Researcher: The target is a bacterial ADP-ribose pyrophosphatase, an enzyme that hydrolyses ADP-ribose. The site includes its strand from K107 to L114, the loop around Q60, and a largely hydrophobic surface bordered by the helix carrying Y183 and M184.

The target sequence is: MCTGVIMISDLTEKVLRSNIIYRGRILNLRVDTVELPDGRTAKREIVEHTGAVIIVPVKQDGELLLVRQYRSATGRTALELPAGNIEPGEELESAALRELQEETGYKAKELVRLCSFFSTPGFSDEELHLFFASGLTLLNQNLDDDEFVEVLTVPWENAIQMIWSGEICDAASVAGILAVDSYMKNRL

The starting minibinder, 65 residues long, is: PQRIRVDDDDDDDDMFPLFYNFYLKPQGHSLDSPEAREFRREFLELRAQGMDPFDAYFYLRALRR

Co-folded model of the target and the binder:
Amino acid sequence: MCTGVIMISDLTEKVLRSNIIYRGRILNLRVDTVELPDGRTAKREIVEHTGAVIIVPVKQDGELLLVRQYRSATGRTALELPAGNIEPGEELESAALRELQEETGYKAKELVRLCSFFSTPGFSDEELHLFFASGLTLLNQNLDDDEFVEVLTVPWENAIQMIWSGEICDAASVAGILAVDSYMKNRL
Amino acid sequence: PQRIRVDDDDDDDDMFPLFYNFYLKPQGHSLDSPEAREFRREFLELRAQGMDPFDAYFYLRALRR
């Protein structure tokens, strides 16, 4: 029997059925039963999440605006880029400007939409939309009643070092800061 | 990357300090160095012609390679 090399060129996993496990305020958890490319079945645990904007706001003097807040999921206070969920029907640029102003009090004259990426596609469809914001002017902060956020400025090169030291350690902040660094310094 | 101008203020000098901090300062040029003064002069000329500040920045960088 002469056998050819069998290549699996379509890696799609067909959804056979979906079971919702939890419906939350900001996420849903479901378990899909899928058919693998070789015909076997498997289960996939999936977190459905709305998209979010991530903003890299840089002042004219080269300082980066960061926010410090407690993250219940990790049980620690974190130093992060301003970020927030996109509201239903909201344009991405409007979400970026709104979240920047709400969390930091700054208005931006310029935005650059750099890229979009999934935060952790191994189990979530959450998509993050990255913006570089410049031409910053201070307005009033508009924090929600239950938000406790400290706004800090750090020199740009210090922020880079804080990534390497682990002081800045969430994926969106690491990716956002390094993407803006590359965009502004390298122009690929 | 897509550039979006949010506020149409006409202060042409607003963006040079940002570009200085990303490009010239890391090379060791002070703000009053000949290199920074020449870059600023050319940047302002391009801005006066109506060029987008990021376009002017990247154009001037390309000329210096």

Modeller: All structures and binding effects here are computational predictions, not experimental measurements. Each trial makes replacements in the parent, the best binder so far, and is compared with it.

Researcher: Take L18F and F22Y, in the binder's first helix. L18 rests on target V58 and M184, while F22 contacts those residues plus W156, V180 and K185. Is this variant an improvement?

Modeller: No, it is predicted to be a large step backward, with no reliable bound arrangement. A bulkier residue at 18 or a hydroxyl at 22 may fit this hydrophobic surface poorly, but their effects can't be separated.

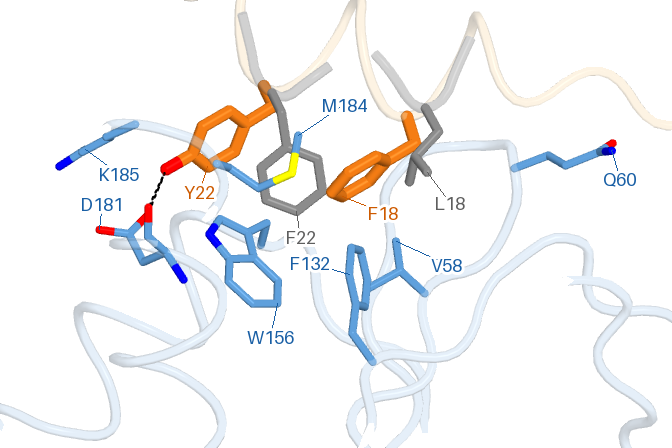
Binder replacements F22Y and L18F near target V58, W156 and M184, with old side chains gray, new ones orange and target residues blue. Only one of the repeated predictions is pictured each time, with dashes for its possible hydrogen bonds; a bond that most other predictions lack is treated as absent in the text.

Researcher: Binder loop residue D7 forms a salt bridge with target K107 and a backbone hydrogen bond with K109. Helical M15 touches target E110. True or false: D7G with M15F strengthens binding.

Modeller: False; predicted binding is essentially unchanged. G7 keeps the backbone bond but gives up the salt bridge, while F15 spreads across target Q60, E110, S134 and G135. A loss and a gain may cancel, or neither may matter much.

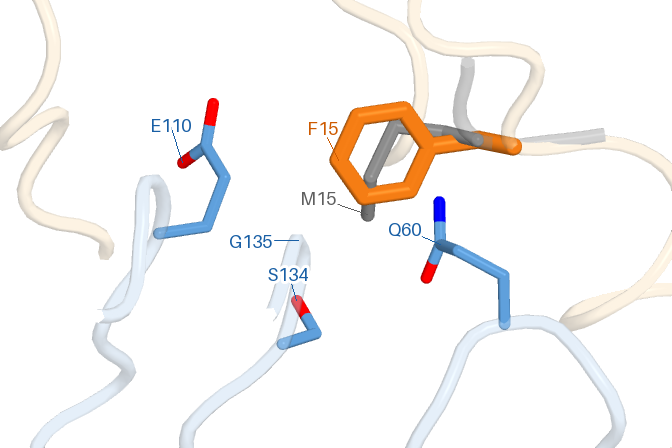
M15F with target Q60, E110, S134 and G135.

Researcher: At the binder's tip, P1 lies against target L114 and Y183, and R3 touches V112 and hydrogen-bonds to Y183. F22 sits on the hydrophobic patch. With P1K, R3K and F22L, does the binder hold on differently?

Modeller: Yes, it is predicted to lose hold. Neither lysine finds a lasting contact, and L22 keeps target V58, W156 and M184 but no longer reaches V180 or K185. Both the looser tip and the smaller side chain could contribute.

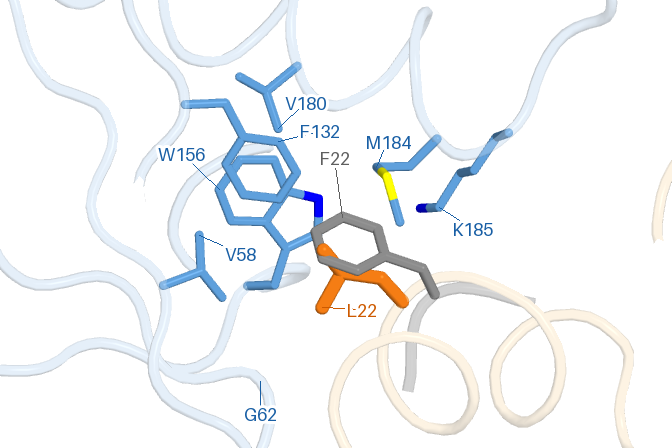
F22L with target V58, W156, V180 and M184.

Researcher: Binder strand residue I4 contacts target E93 and L111, L18 contacts V58, and Y57, in the third helix, leans on M184 and hydrogen-bonds to its backbone. Do I4V, L18I and Y57T improve on the parent?

Modeller: No, the prediction is much worse and gives no dependable placement. Valine and threonine shorten the reach, and isoleucine branches nearer the backbone than leucine, so packing may suffer in several places.

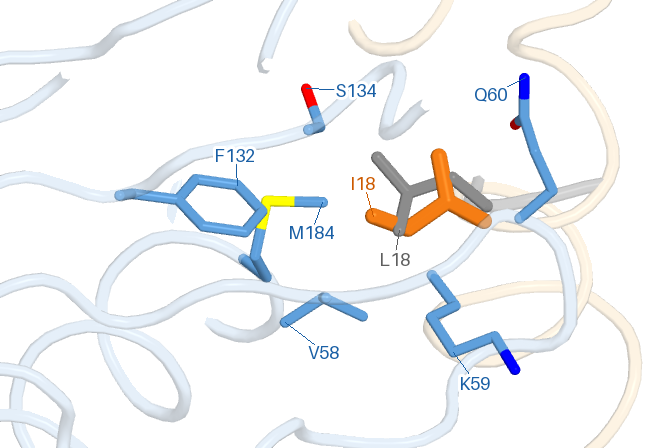
L18I with target V58, Q60, F132 and M184.

Researcher: Binder Q2 pairs its backbone with target R113, and P17, in the first helix, touches target Q60. True or false: Q2Y with P17L strengthens binding.

Modeller: True, predicted binding improves, and this becomes the parent. Y2 keeps the backbone pairing, lies against target R113 and hydrogen-bonds to both it and E93. L17 still touches Q60. Tyrosine plausibly suits this charged spot by offering a flat ring and a polar tip, though removing proline may also steady the helix.

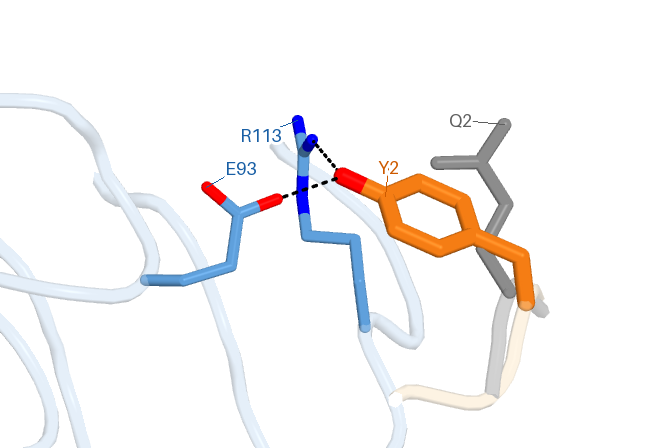
Q2Y with target E93 and R113.

Researcher: Now Y2F, D7Q and M15L. Binder Y2 bonds to target E93 and R113, D7 pairs with K107, and M15 only grazes E110 and S134. Does the hold change?

Modeller: Yes, it weakens in the prediction. F2 retains only the backbone bond, Q7 loses the salt bridge, and L15 has no consistent contact. Since losing that bridge was tolerated alongside M15F, the missing tyrosine hydroxyl is a reasonable suspect.

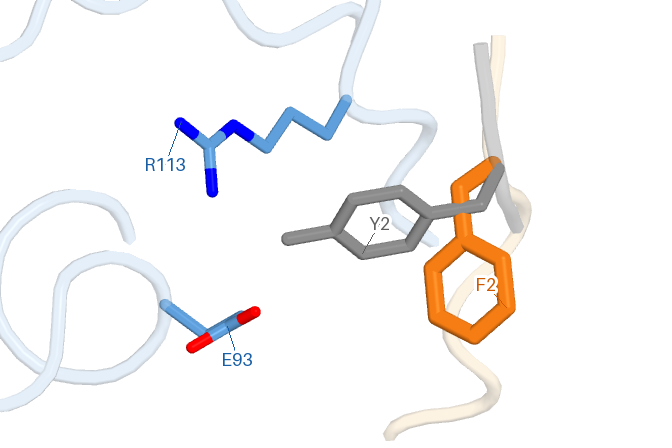
Y2F with target E93 and R113.

Researcher: Binder R3 contacts target V112 and Y183, while L18 rests on V58 and forms a backbone bond with Q60. Is R3F with L18Y an improvement?

Modeller: No, it's a large predicted step backward. F3 trades arginine's contacts for target E110. Y18 touches more of the target, including K59, S134 and G135, but loses the backbone bond to Q60. The ring may displace the helix, so more contact need not mean a better fit.

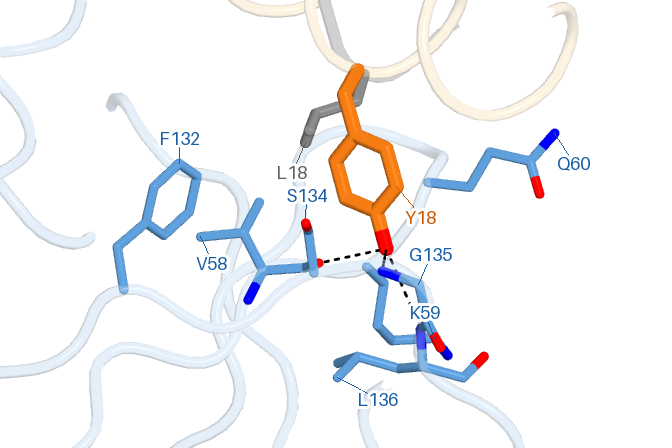
L18Y with target V58, Q60, S134 and G135.

Researcher: In the binder's third helix, F54 sits against target V112, F132, Y183 and M184, and F58 against Y183. True or false: F54Y with F58D strengthens binding.

Modeller: False; computed binding stays about level, so neither is kept. Y54 adds a hydrogen bond to target S134, and D58 forms a salt bridge with R187, but both leave Y183. New polar contacts may simply offset lost packing.

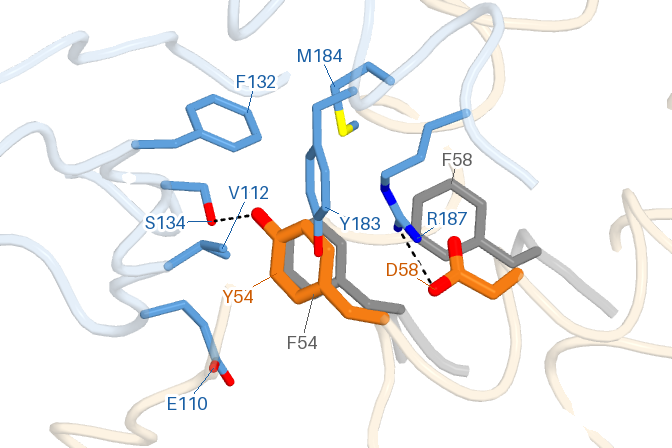
F54Y and F58D with target F132, S134, Y183 and R187.

Researcher: Binder loop residue D10 lies beside target E110, a like charge. Helical N21 bonds to the backbone of target Q60 and D61, and F58 touches Y183. Do D10N, N21H and F58D alter the hold?

Modeller: Yes, it is predicted to hold on better, and all three enter the parent. N10 moves against target K109, H21 keeps the bond to D61, and D58 pairs with R187. Binder R61 also reaches target R187 and L188. Less repulsion and a new charge pair are plausible reasons, though no replacement earns the credit alone.

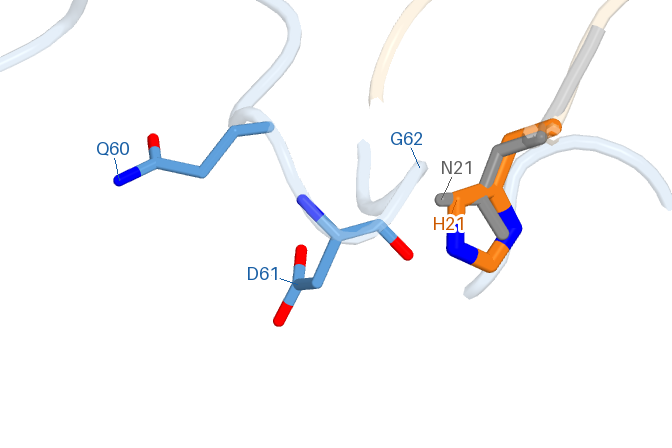
N21H with target Q60, D61 and G62.

Researcher: Binder Y2 engages target E93 and R113, I4 sits on E93 and L111, and L17 touches Q60. Are Y2D, I4N and L17N an improvement?

Modeller: No, predicted binding falls sharply. D2 and N4 lose steady contact, N17 only brushes target Q60, and binder P1 and R3 lose packing too. The strand seems to peel away, perhaps because short polar side chains cannot replace the ring and hydrophobic bulk.

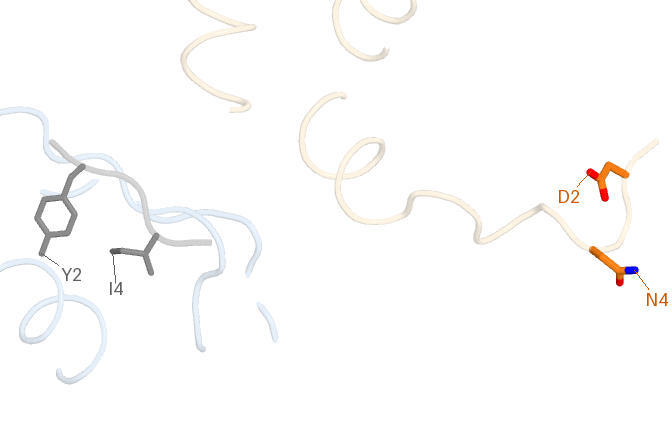
I4N and Y2D, with the old binder laid onto the new pose and no target residue close enough to draw.

Researcher: Consider Y2Q, V6F and D58F. Binder Y2 bonds to target E93, V6, just past the strand, nestles against L97, K109 and L111, and D58 pairs with R187. True or false: these strengthen binding.

Modeller: False; predicted binding gets weaker. Q2 keeps only its backbone bond, and F58 exchanges the salt bridge for target Y183. F6 retains valine's partners, although binder D7 loses its backbone bond to K109. The two reversions could explain the decline without any fault in F6.

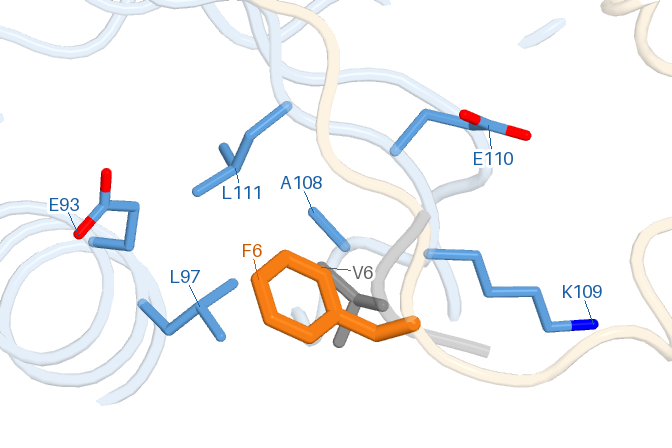
V6F with target L97, K109 and L111.

Researcher: Binder strand residue R5 forms a salt bridge with target E110, and L18 contacts V58 and Q60. With R5K and L18G, is the hold any different?

Modeller: Yes, the modelled hold is weaker. K5 preserves the bridge, whereas G18 leaves target V58 and scarcely meets Q60. Glycine is the likelier cause, since it removes a hydrophobic side chain and tends to destabilize helices.

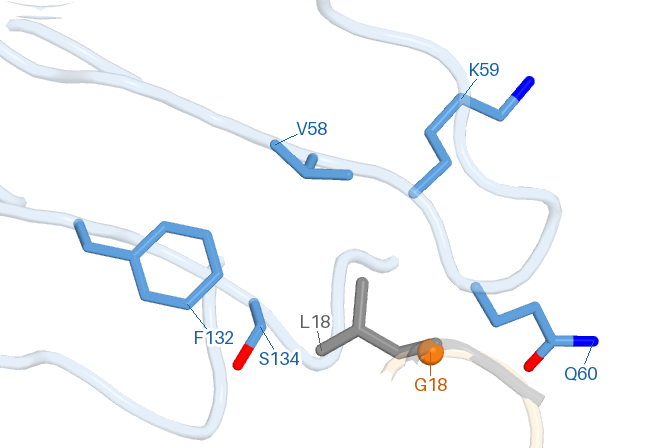
L18G with target V58, Q60 and F132.

Researcher: What about Y2L, I4V and L18F? Binder Y2 contacts target E93 and R113, I4 contacts E93 and L111, and L18 contacts V58 and Q60. Do they improve on the parent?

Modeller: No, they are predicted to be far worse. L2 and V4 keep their backbone bonds, but L2 loses tyrosine's side-chain contacts and V4 stops packing against target L111. F18 adds F132, S134 and M184 yet loses the backbone bond to Q60. Backbone pairing alone appears insufficient for the strand.

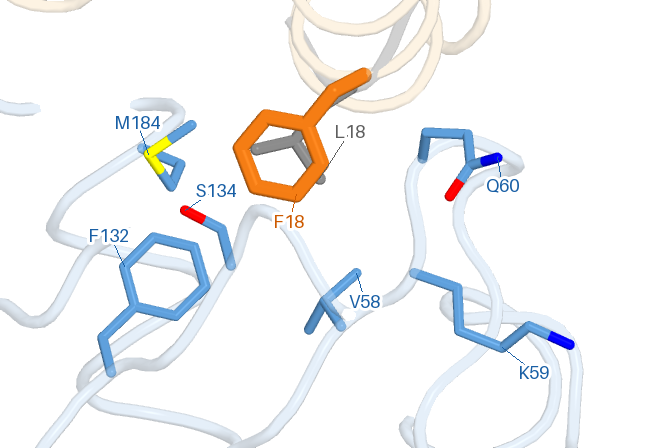
L18F with target V58, Q60, F132 and M184.

Researcher: Binder I4 pairs its backbone with target L111, L18 rests on V58, and D58 bridges to R187. True or false: I4P, L18F and D58N strengthen binding.

Modeller: False; the prediction is much weaker, with no trustworthy pose. Proline lacks the backbone NH used in strand pairing, asparagine lacks the charge for a salt bridge, and phenylalanine may crowd its site. Any could contribute.

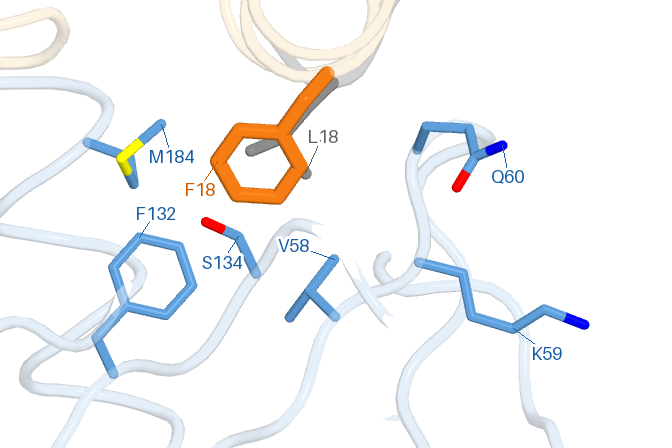
L18F with target V58, K59, Q60 and S134.

Researcher: Binder V6 lies against target L97, K109 and L111, and Y57 against M184. Do V6E and Y57V change the hold?

Modeller: Yes, the binder is predicted to lose much of it. Neither new residue keeps a stable contact, and binder R5 loses its bridge to target E110. A charge probably sits badly between leucines, while valine lacks tyrosine's reach and hydroxyl.

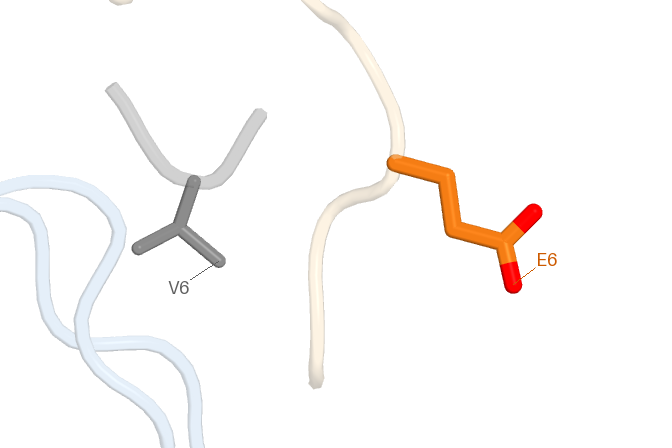
V6E, with the old binder laid onto the new pose and no target residue near enough to draw.

Researcher: Binder R5 pairs with target E110, helical P26 grazes E157 and K185, and terminal R65 touches L188. Are R5K, P26A and R65W an improvement?

Modeller: No, they are a large predicted step backward, leaving the binder's position uncertain. The contacts don't explain it, as lysine kept the bridge earlier and the other positions are peripheral.

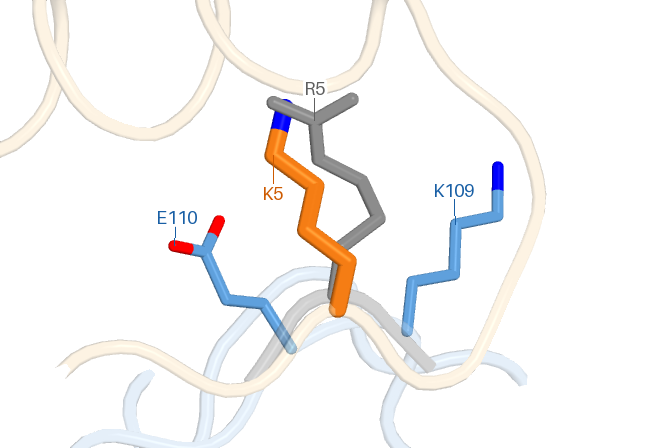
R5K with target K109 and E110.

Researcher: In the binder's first helix, D14 touches target Q60, and L18 contacts V58 and Q60. True or false: D14E with L18G strengthens binding.

Modeller: False; computed binding gets much weaker. E14 still touches target Q60, but G18 again leaves V58, and binder R61 loses its bonds to the backbone of K185 and R187. Both glycine variants decline, suggesting that the leucine helps seat the binder.

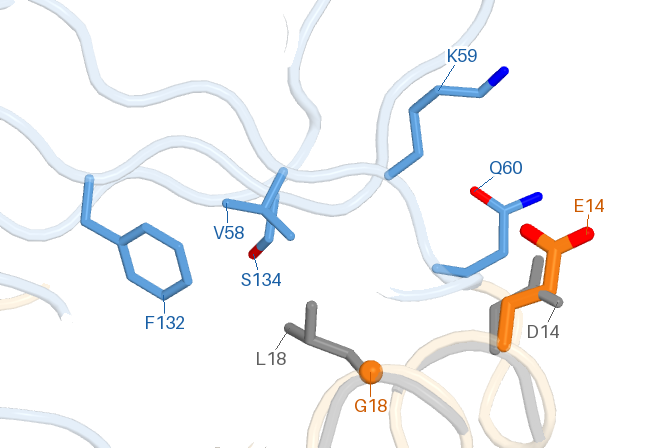
L18G and D14E with target V58, Q60 and F132.

Researcher: Binder Y2 hydrogen-bonds to target E93 and lies on R113, while I4 contacts E93 and L111. With Y2E and I4R, does it hold on differently?

Modeller: Yes, it is expected to lose hold. R4 gains a salt bridge with target E93 but stops packing against L111, and E2 brings a like charge near E93. The bridge apparently cannot repay the repulsion and lost packing.

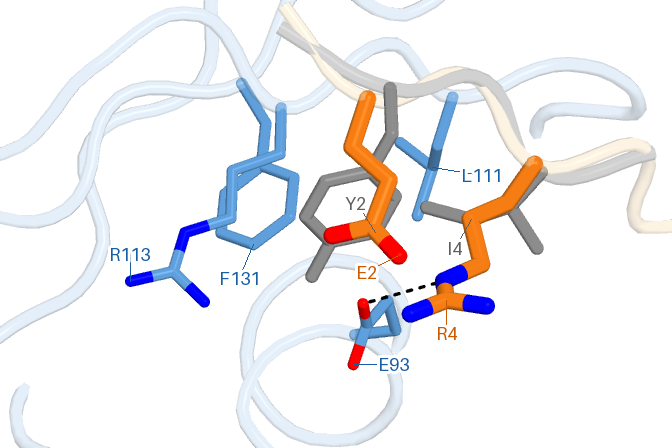
I4R and Y2E with target E93, L111 and R113.

Researcher: Which design is best overall?

Modeller: The one carrying Q2Y, D10N, P17L, N21H and F58D. It is predicted to bind far better than the start, with a confidently modelled interface.

Its sequence is: PYRIRVDDDNDDDDMFLLFYHFYLKPQGHSLDSPEAREFRREFLELRAQGMDPFDAYDYLRALRR

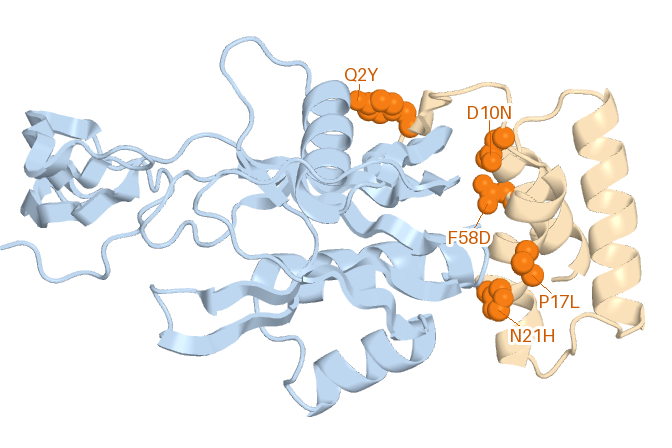
The whole final complex, target pale blue and binder pale orange, with side chains that differ from the start as orange spheres.

Researcher: So what does this target want from a binder?

Modeller: The predictions favor a strand and adjoining loop paired with target K109, L111 and R113. Along it, they favor tyrosine at binder position 2 for E93 and R113, arginine at 3 for Y183, hydrophobic I4 and V6 for L111 and L97, and a positive charge at 5 for E110.

In the binder's helices, they favor leucine at 18 against target V58, with aromatic F22, F54 and Y57 covering the surface around M184. At the rim, a neutral residue at 10 and an aspartate at 58, facing target R187, belong to the best combination.

They disfavor polar residues at binder positions 4 and 6, proline within the strand, shorter side chains at 22 and 57, and glycine or aromatic rings at 18. Because replacements always came in groups, each single-position preference remains an inference.